Mutating a minibinder against proteasome assembly chaperone 3

The starting design was a helical minibinder of 63 residues, set against proteasome assembly chaperone 3 from Ogataea, or possibly one domain of it. Its structures and all effects on binding were judgments from a predictive model, and none was measured.

Target sequence: MSTTNIVKSVEPSFGAPFDIVLTLSKTKPLKENINTVPITVHISTEPNADLGCYVYSIVDTRTPSENPQIYQTLLNNASETLVDLGKRLGQLVSKKYLVPSYVSLSGQVSMQDFMGLIQETFALIEENWKINND

Starting binder sequence: MSEKLKIIEEILKEMKKYSPEVVEHLKAIMKYVKPDDDNFLRIVKKIYKLSIKIARELIEEFQ

In silico complex, binder last:
């Protein structure tokens, strides 16, 4: 099973720059293969920082649904603010793609920056997973 | 190489059998996170235990 590592440095109009690191399977998972191939995301705003959060998210398959619930486990919760972002991003990723997700964050992220960071992360996933499947 | 880094490298070597995507993720994180961060070692151990649990569930399914 092959993976692709993608790194993007983002310099937003407002807020601090950050790096997004994705690890994706080269093959986009099929609907019938729920929870078979993970996505991993790391977001960092500064080098050589402590790890602020690490969140594992997985699709709950016990009850079939068009809108499945996402089960989350906090593997690291050193920063309450980063945990909130990591849980939100992990839920959105796992719900959209029906895959387990590992989301980690280091550095500093203000609450004002959450939406932009989420949007940039999804843009990067869509850009690279769509391309790899075409 | 510190003792914590040595333990992390051994765990990552074993994890590659179960979760190669997560191993690549953890290696990438090490470029941004302090190498001797106690929280990072603890997380690596937790992820390793999770990887073993997932592998055991797959084996039981095929029995």
């Amino acid at each position: 099973m092959s993976t692709t590592n993608i790194v993007k440095s983002v310099e937003p109009s407002f807020g601090a720059p950050f790096d997004i690191v994705l690890t994706l399977s080269k093959t986009k998972p099929l609907k019938e293969n729920i929870n078979t191939v993970p996505i991993t995301v790391h977001i960092s705003t500064e080098p050589n920082a402590d790890l602020g959060c690490y969140v594992y998210s997985i699709v709950d398959t016990r009850t079939p649904s068009e809108n499945p619930q996402i089960y989350q486990t906090l593997l690291n919760n050193a920063s309450e603010t980063l945990v909130d972002l990591g849980k939100r991003l992990g839920q959105l990723v796992s719900k959209k793609y029906l895959v387990p997700s590992y989301v980690s964050l280091s550095g500093q992220v203000s609450m004002q920056d959450f939406m932009g960071l989420i949007q940039e992360t999804f843009a990067l996933i869509e850009e690279n997973w769509k391309i790899n499947n075409d | 190489m510190s003792e914590k880094l040595k333990i992390i490298e051994e765990i990552l070597k074993e994890m590659k059998k179960y979760s190669p995507e997560v191993v690549e993720h953890l290696k990438a994180i090490m470029k941004y996170v302090k190498p001797d961060d106690d929280n990072f070692l603890r997380i690596v151990k937790k992820i390793y235990k999770l990887s073993i649990k997932i592998a055991r569930e797959l084996i039981e399914e095929f029995q």

The binder laid its second and third helices across the target's strands. In helix 2, H25 and I29 met target Y54, while Y32 lay over target D19, V21 and H42. The following loop placed V33 against target L51 and K34 along target N48 to D50. Helix 3 brought I43, I47 and L50 to target Y54, Y56, L75 and N76. Each trial mutated the parent sequence, meaning the best binder so far, and was compared with it.

Trial 1 made L26Y in helix 2, where leucine touched target Y54, and N39P in helix 3, where asparagine grazed target N76. The modelled interaction got weaker, and the starting design stayed. The variant had no reliable placement. Tyrosine may have crowded the interface, or proline may have disturbed the early part of helix 3.

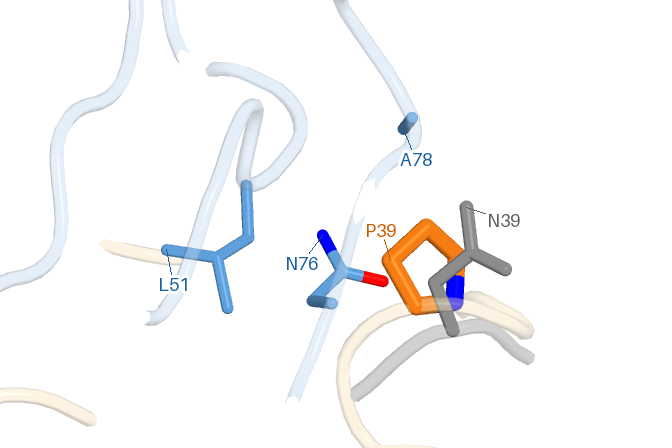
N39P near target L51, N76 and A78, with the old side chain gray, the new one orange and target residues blue. The close-ups each come from a single predicted structure, whose polar contacts are dashed; the text counts only contacts that most of the models share.

Trial 2 paired H25N with I47V. H25 had touched target T40 and Y102 and hydrogen-bonded to target Y54, S104 and the V41 backbone, while I47 met target Y54 and L75. The variant was predicted to bind much more tightly and became the parent sequence. N25 kept the T40 contact and the Y54 hydrogen bond, V47 still met Y54, and binder I29 now reached target L51 and S104. Binder D37 also no longer sat close to the like charge of target D50. Smaller side chains may have let the helices settle better despite the lost hydrogen bonds, though neither mutation was tested alone.

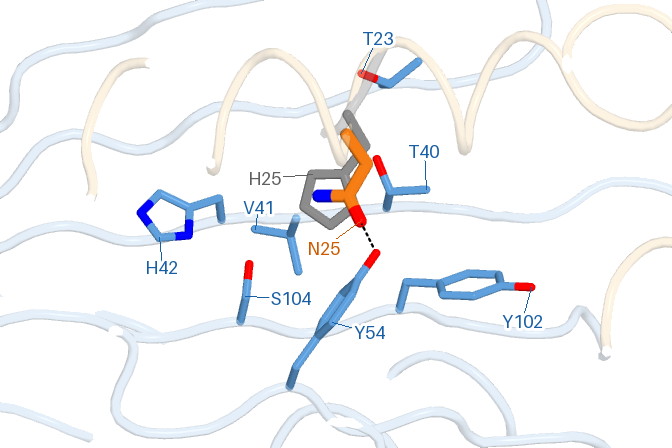
H25N among target T40, V41, Y54, Y102 and S104.

Trial 3 changed two helix 2 residues, with V22A beside target Y102 and A28Q beside target V21. By the model, binding became more likely, and both mutations were carried forward. Each new residue kept its predecessor's partner, while binder E21 and E24 lost touch with target T23. The contacts did not explain the gain.

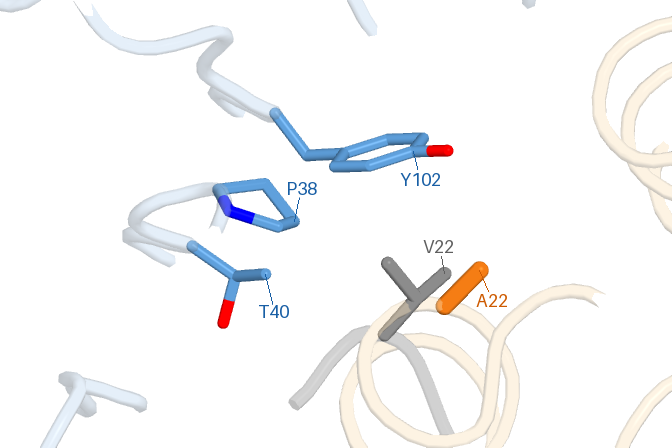
V22A beside target P38, T40 and Y102.

Trial 4 combined E21D, Q28T, I29V and P35R. E21 had touched target T3, V37 and P38, and Q28 target V21. I29 sat among target H42, L51, Y54 and S104, and the loop residue P35 brushed target N48. The modelled interaction got much weaker, with no dependable pose. Shortening three helix 2 side chains together may have left gaps, and losing proline may have loosened the loop.

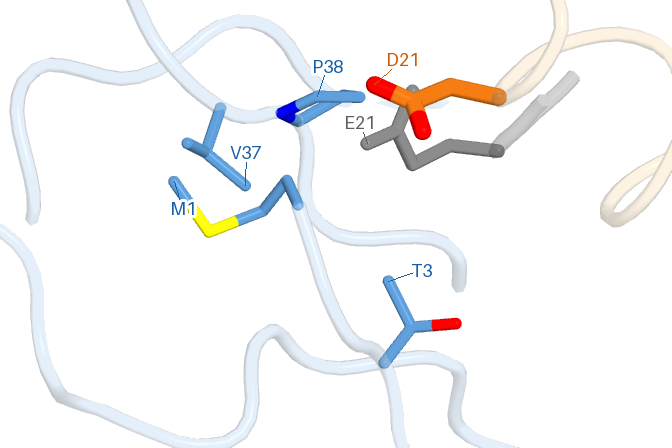
E21D near target T3, V37 and P38.

In trial 5, A22V restored valine beside target Y102, and N39D replaced an asparagine that by then hydrogen-bonded to target N76. Predicted binding was far weaker. V22 still touched Y102, but D39 found no steady partner, and binder K46 lost its hydrogen bond to the target L74 backbone. Aspartate cannot donate a side-chain hydrogen bond as asparagine can, which may have mattered, although the valine could have shared the blame.

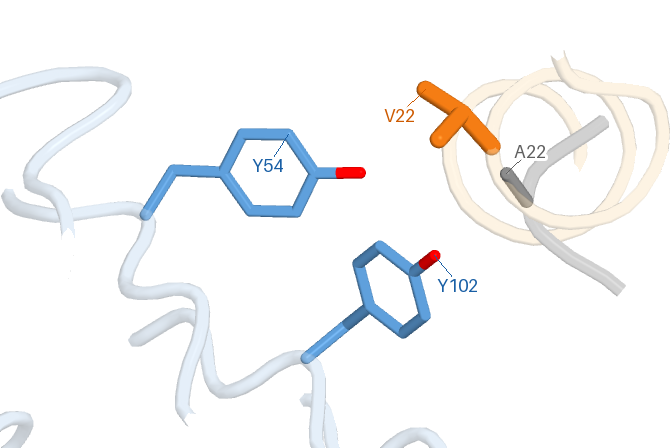
A22V beside target Y54 and Y102.

Trial 6 introduced E24Q, at a glutamate hydrogen-bonded to target N5, and V33L, at the loop valine against target L51. The model found this variant much less likely to bind and could not place it with confidence. Both changes were chemically mild, but the longer leucine may have fitted poorly, or the glutamate's charge may have been useful.

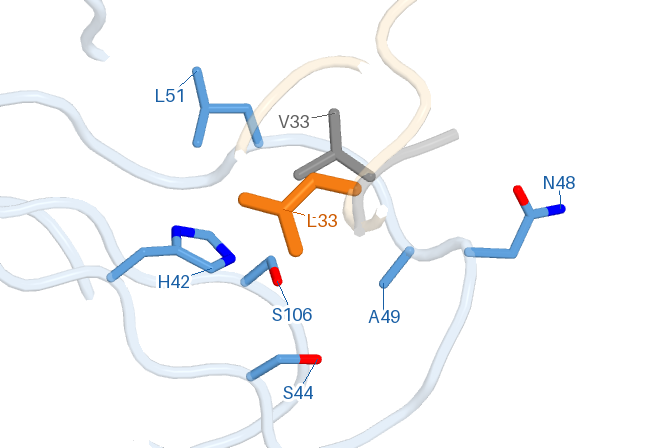
V33L laid onto the parent's pose, near target H42, N48 and L51.

Trial 7 made E24R, again opposite target N5, together with K34W. K34 had run along target N48 and D50 and shared a backbone hydrogen bond with target A49. A much weaker modelled interaction followed, without a trustworthy pose. Arginine reversed the charge at 24, and tryptophan removed a positive charge beside the acidic D50. Either could have been costly.

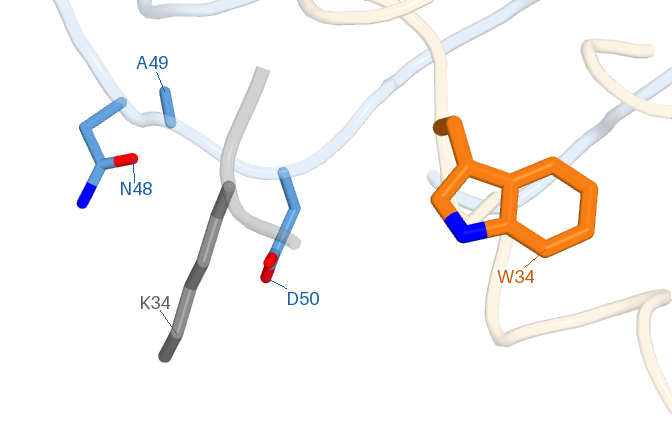
K34W laid onto the parent's pose, beside target N48, A49 and D50.

Trial 8 brought together E24Q, I29P, K34V and I54V. The old residues met target N5, the patch around target H42 and Y54, the target loop at N48 to D50, and target Y56, respectively. The variant was predicted to bind far more weakly, and its position was uncertain. Proline lacks the backbone NH that a helix needs, so I29P was a natural suspect, though it was not isolated.

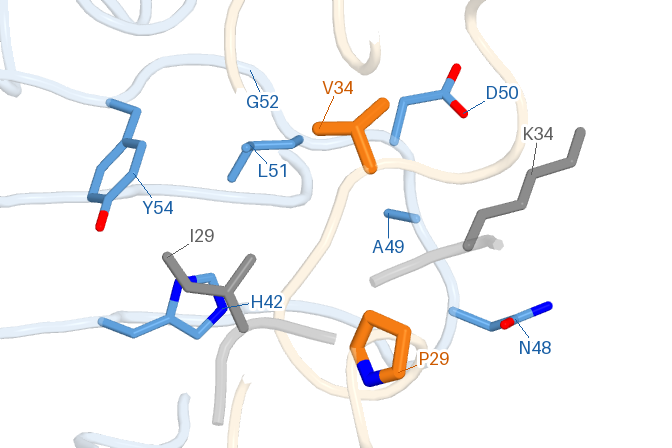
K34V and I29P laid onto the parent's pose, near target H42, D50, L51 and Y54.

The mutations in trial 9 were V33F, at the contact with target L51, and I43N, where isoleucine leaned on target Y54 and N76. Binding became much less likely by the model, which offered no firm pose. As with leucine, a larger residue at 33 may have lacked room, while asparagine at 43 took nonpolar surface away from the tyrosine ring.

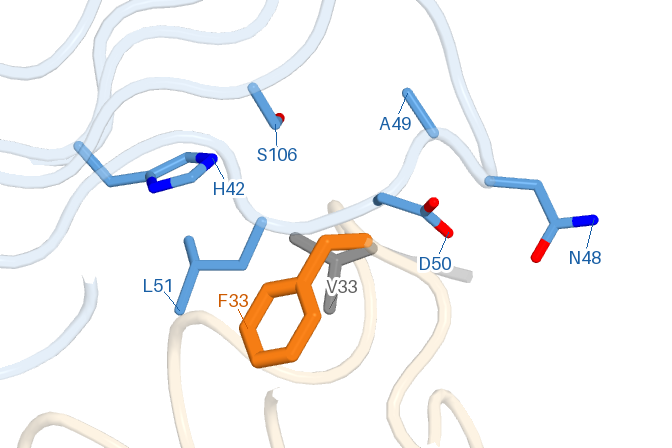
V33F near target H42, N48, L51 and S106.

Trial 10 made L26R, Q28E, I29L and K46G. L26 and I29 both touched target Y54, Q28 touched target V21, and K46 lay against target L75 while hydrogen-bonding to the target L74 backbone. The modelled interaction weakened sharply, leaving no credible placement. New charges at nonpolar contacts, a reshaped residue 29 and a helix-loosening glycine were all possible causes.

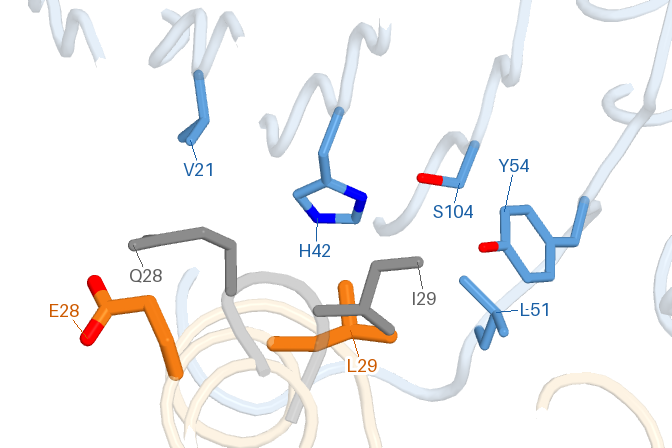
I29L and Q28E laid onto the parent's pose, near target V21, H42, L51 and Y54.

Trial 11 combined Y32R, D37E, L50I and E57L. Y32 had touched target V21 and H42 and shared a backbone hydrogen bond with target N48. L50 met target Y56, while D37 and E57 had no steady target contacts. Tighter binding was predicted, and all four mutations entered the parent sequence. R32 gave up H42 but kept V21 and the backbone bond, and it formed a salt bridge with target D19. I50 stayed on Y56, and E37 and L57 still had no lasting partners. Binder E21 and E24 regained target T23. The new charge pair was a plausible source of the gain, but it was never tested separately.

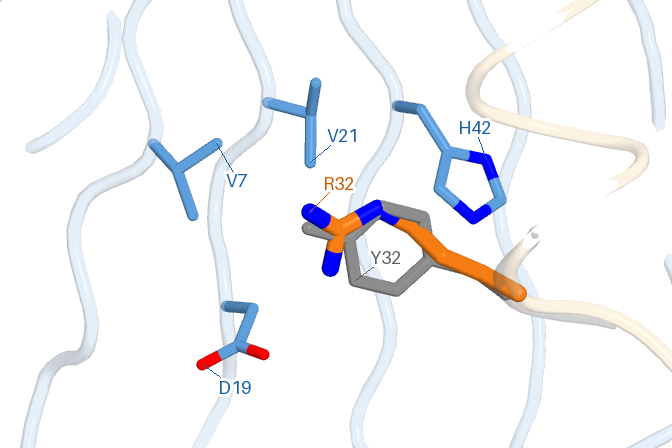
Y32R among target V7, D19, V21 and H42.

Trial 12 made A22I, N25Q, I50M and L58Q. A22 touched target Y102, N25 met target T40 and hydrogen-bonded to target Y54, and in helix 3 I50 and L58 touched target Y56 and T36, respectively. The variant was predicted to bind much more weakly. Q25 added hydrogen bonds to target S104 and the V41 and Y102 backbones, I22 kept Y102, and M50 also reached target L75. However, Q58 only skimmed target N35 and T36, binder I29 lost target S104, and binder K34 lost its backbone bond to target A49. Larger residues at 22 and 25 may have shifted helix 2 and the loop, outweighing the added bonds.

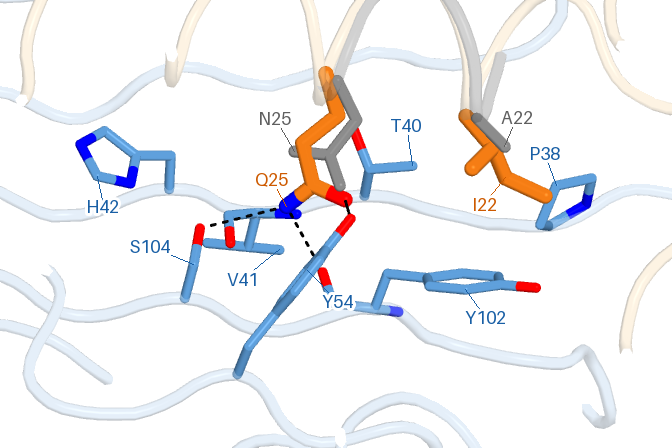
N25Q and A22I near target T40, V41, Y54, Y102 and S104.

Trial 13 paired E24L, where glutamate touched target N5 and T23, with K34S, where lysine lay along the target loop at N48 to D50. The model rated binding far less likely and settled on no clear pose. Leucine could not hydrogen-bond to the polar target residues, and serine lacked lysine's reach and charge, so either may have contributed.

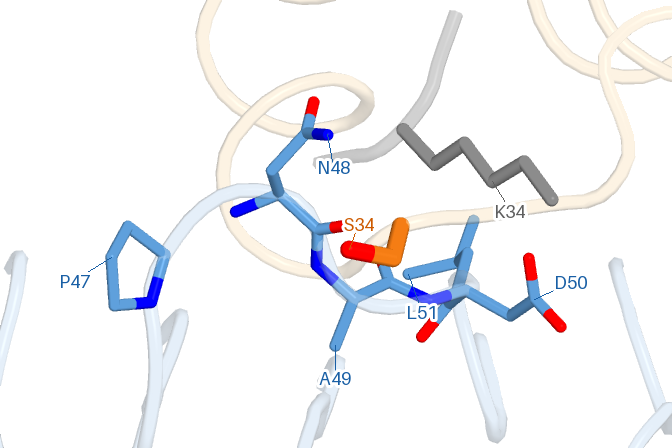
K34S laid onto the parent's pose, beside target N48, A49 and D50.

Trial 14 put in two valines, R32V at the salt bridge with target D19 and L58V at the contact with target T36. The modelled interaction was much weaker and the placement unreliable. Valine could not pair with D19, and it favors helices less than either residue it replaced, which offered two possible explanations.

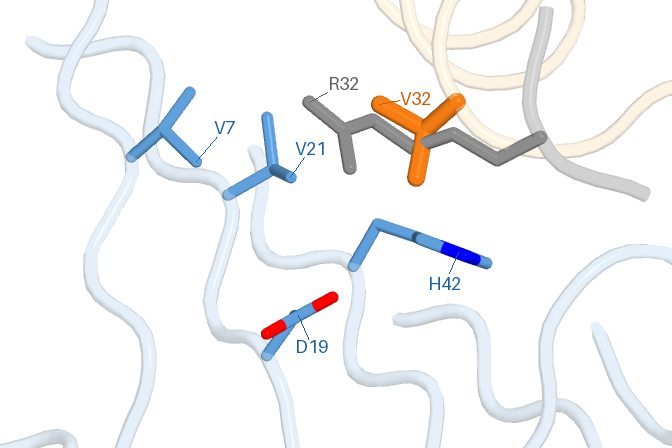
R32V near target V7, D19, V21 and H42.

Trial 15 changed helix 3 through K46F, beside target L75, and I50V, beside target Y56. Predicted binding weakened greatly, and no convincing pose emerged. A rigid ring may have suited L75 less well than the flexible lysine chain, or valine may have fallen short of Y56.

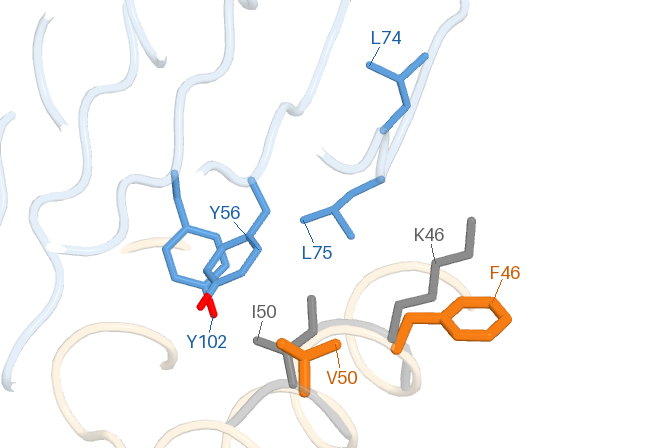
K46F and I50V laid onto the parent's pose, near target Y56, L74 and L75.

In trial 16, I29F altered the residue nestled among target H42, L51, Y54 and S104, and I50L restored leucine against target Y56. By the model, the variant was much less likely to bind, and it lacked a well-defined pose. Since earlier parents had carried L50, suspicion fell mainly on phenylalanine, whose ring may not have fitted the site.

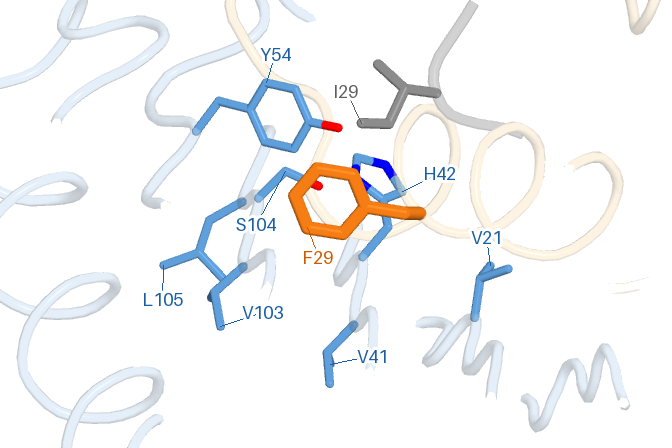
I29F laid onto the parent's pose, among target V21, H42, Y54 and S104.

Trial 17 made I29K at that same site and L58F at the contact with target T36. The result was a far weaker modelled interaction with no secure placement. Lysine would have brought a charge into a largely uncharged patch. Together with the valine, proline, leucine and phenylalanine variants, this suggested a need for isoleucine's particular shape, although each had come with other mutations.

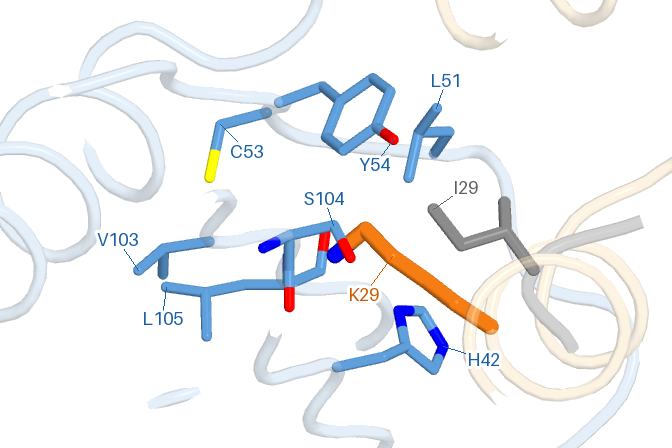
I29K laid onto the parent's pose, among target H42, L51, Y54 and S104.

Trial 18 combined E21R, E24H, F40G and L58I. E21 had touched target T3, T23 and P38, E24 target N5 and T23, and L58 target T36, while F40 had no steady target contact. Much weaker binding was predicted, and the pose was in doubt. Replacing both glutamates may have spoiled their contacts, and glycine at 40 may have destabilized the binder's own fold.

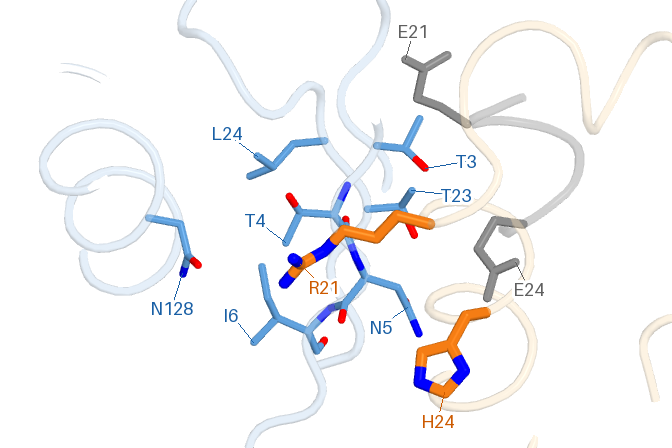
E21R and E24H laid onto the parent's pose, near target T3, N5 and T23.

The best design overall came from trial 11 and carried V22A, H25N, A28Q, Y32R, D37E, I47V, L50I and E57L. It was predicted to bind much more tightly than the starting design, and its interface was modelled with confidence.

Final binder sequence: MSEKLKIIEEILKEMKKYSPEAVENLKQIMKRVKPDEDNFLRIVKKVYKISIKIARLLIEEFQ

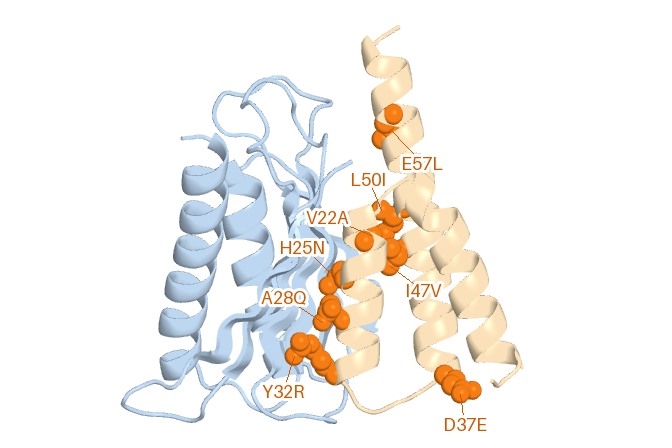
The final complex, with the target pale blue, the binder pale orange and side chains that differ from the start as orange spheres.

The predictions favored a closely fitted, mostly nonpolar surface around target Y54, made by binder L26, I29, I43 and V47, with V33 against target L51 and I50 against target Y56. They favored a compact polar residue at binder 25 to hydrogen-bond to Y54, and a small alanine at 22 beside target Y102. Around this center, the preferred binder had arginine at 32 for target D19, glutamine at 28 over target V21, and glutamates at 21 and 24 for target T3, N5 and T23. It also kept K34 along the target loop at N48 to D50, N39 and R42 hydrogen-bonded to target N76, K46 against target L75, and L58 against target T36.

The predictions went against variants that replaced binder I29, E24 or K34, enlarged V33, put larger residues at 22 and 25, or introduced proline or glycine into the helices. Extra hydrogen bonds did not guarantee a stronger modelled interaction. Because every trial changed several residues, these preferences were better supported as combinations than as rules for single positions.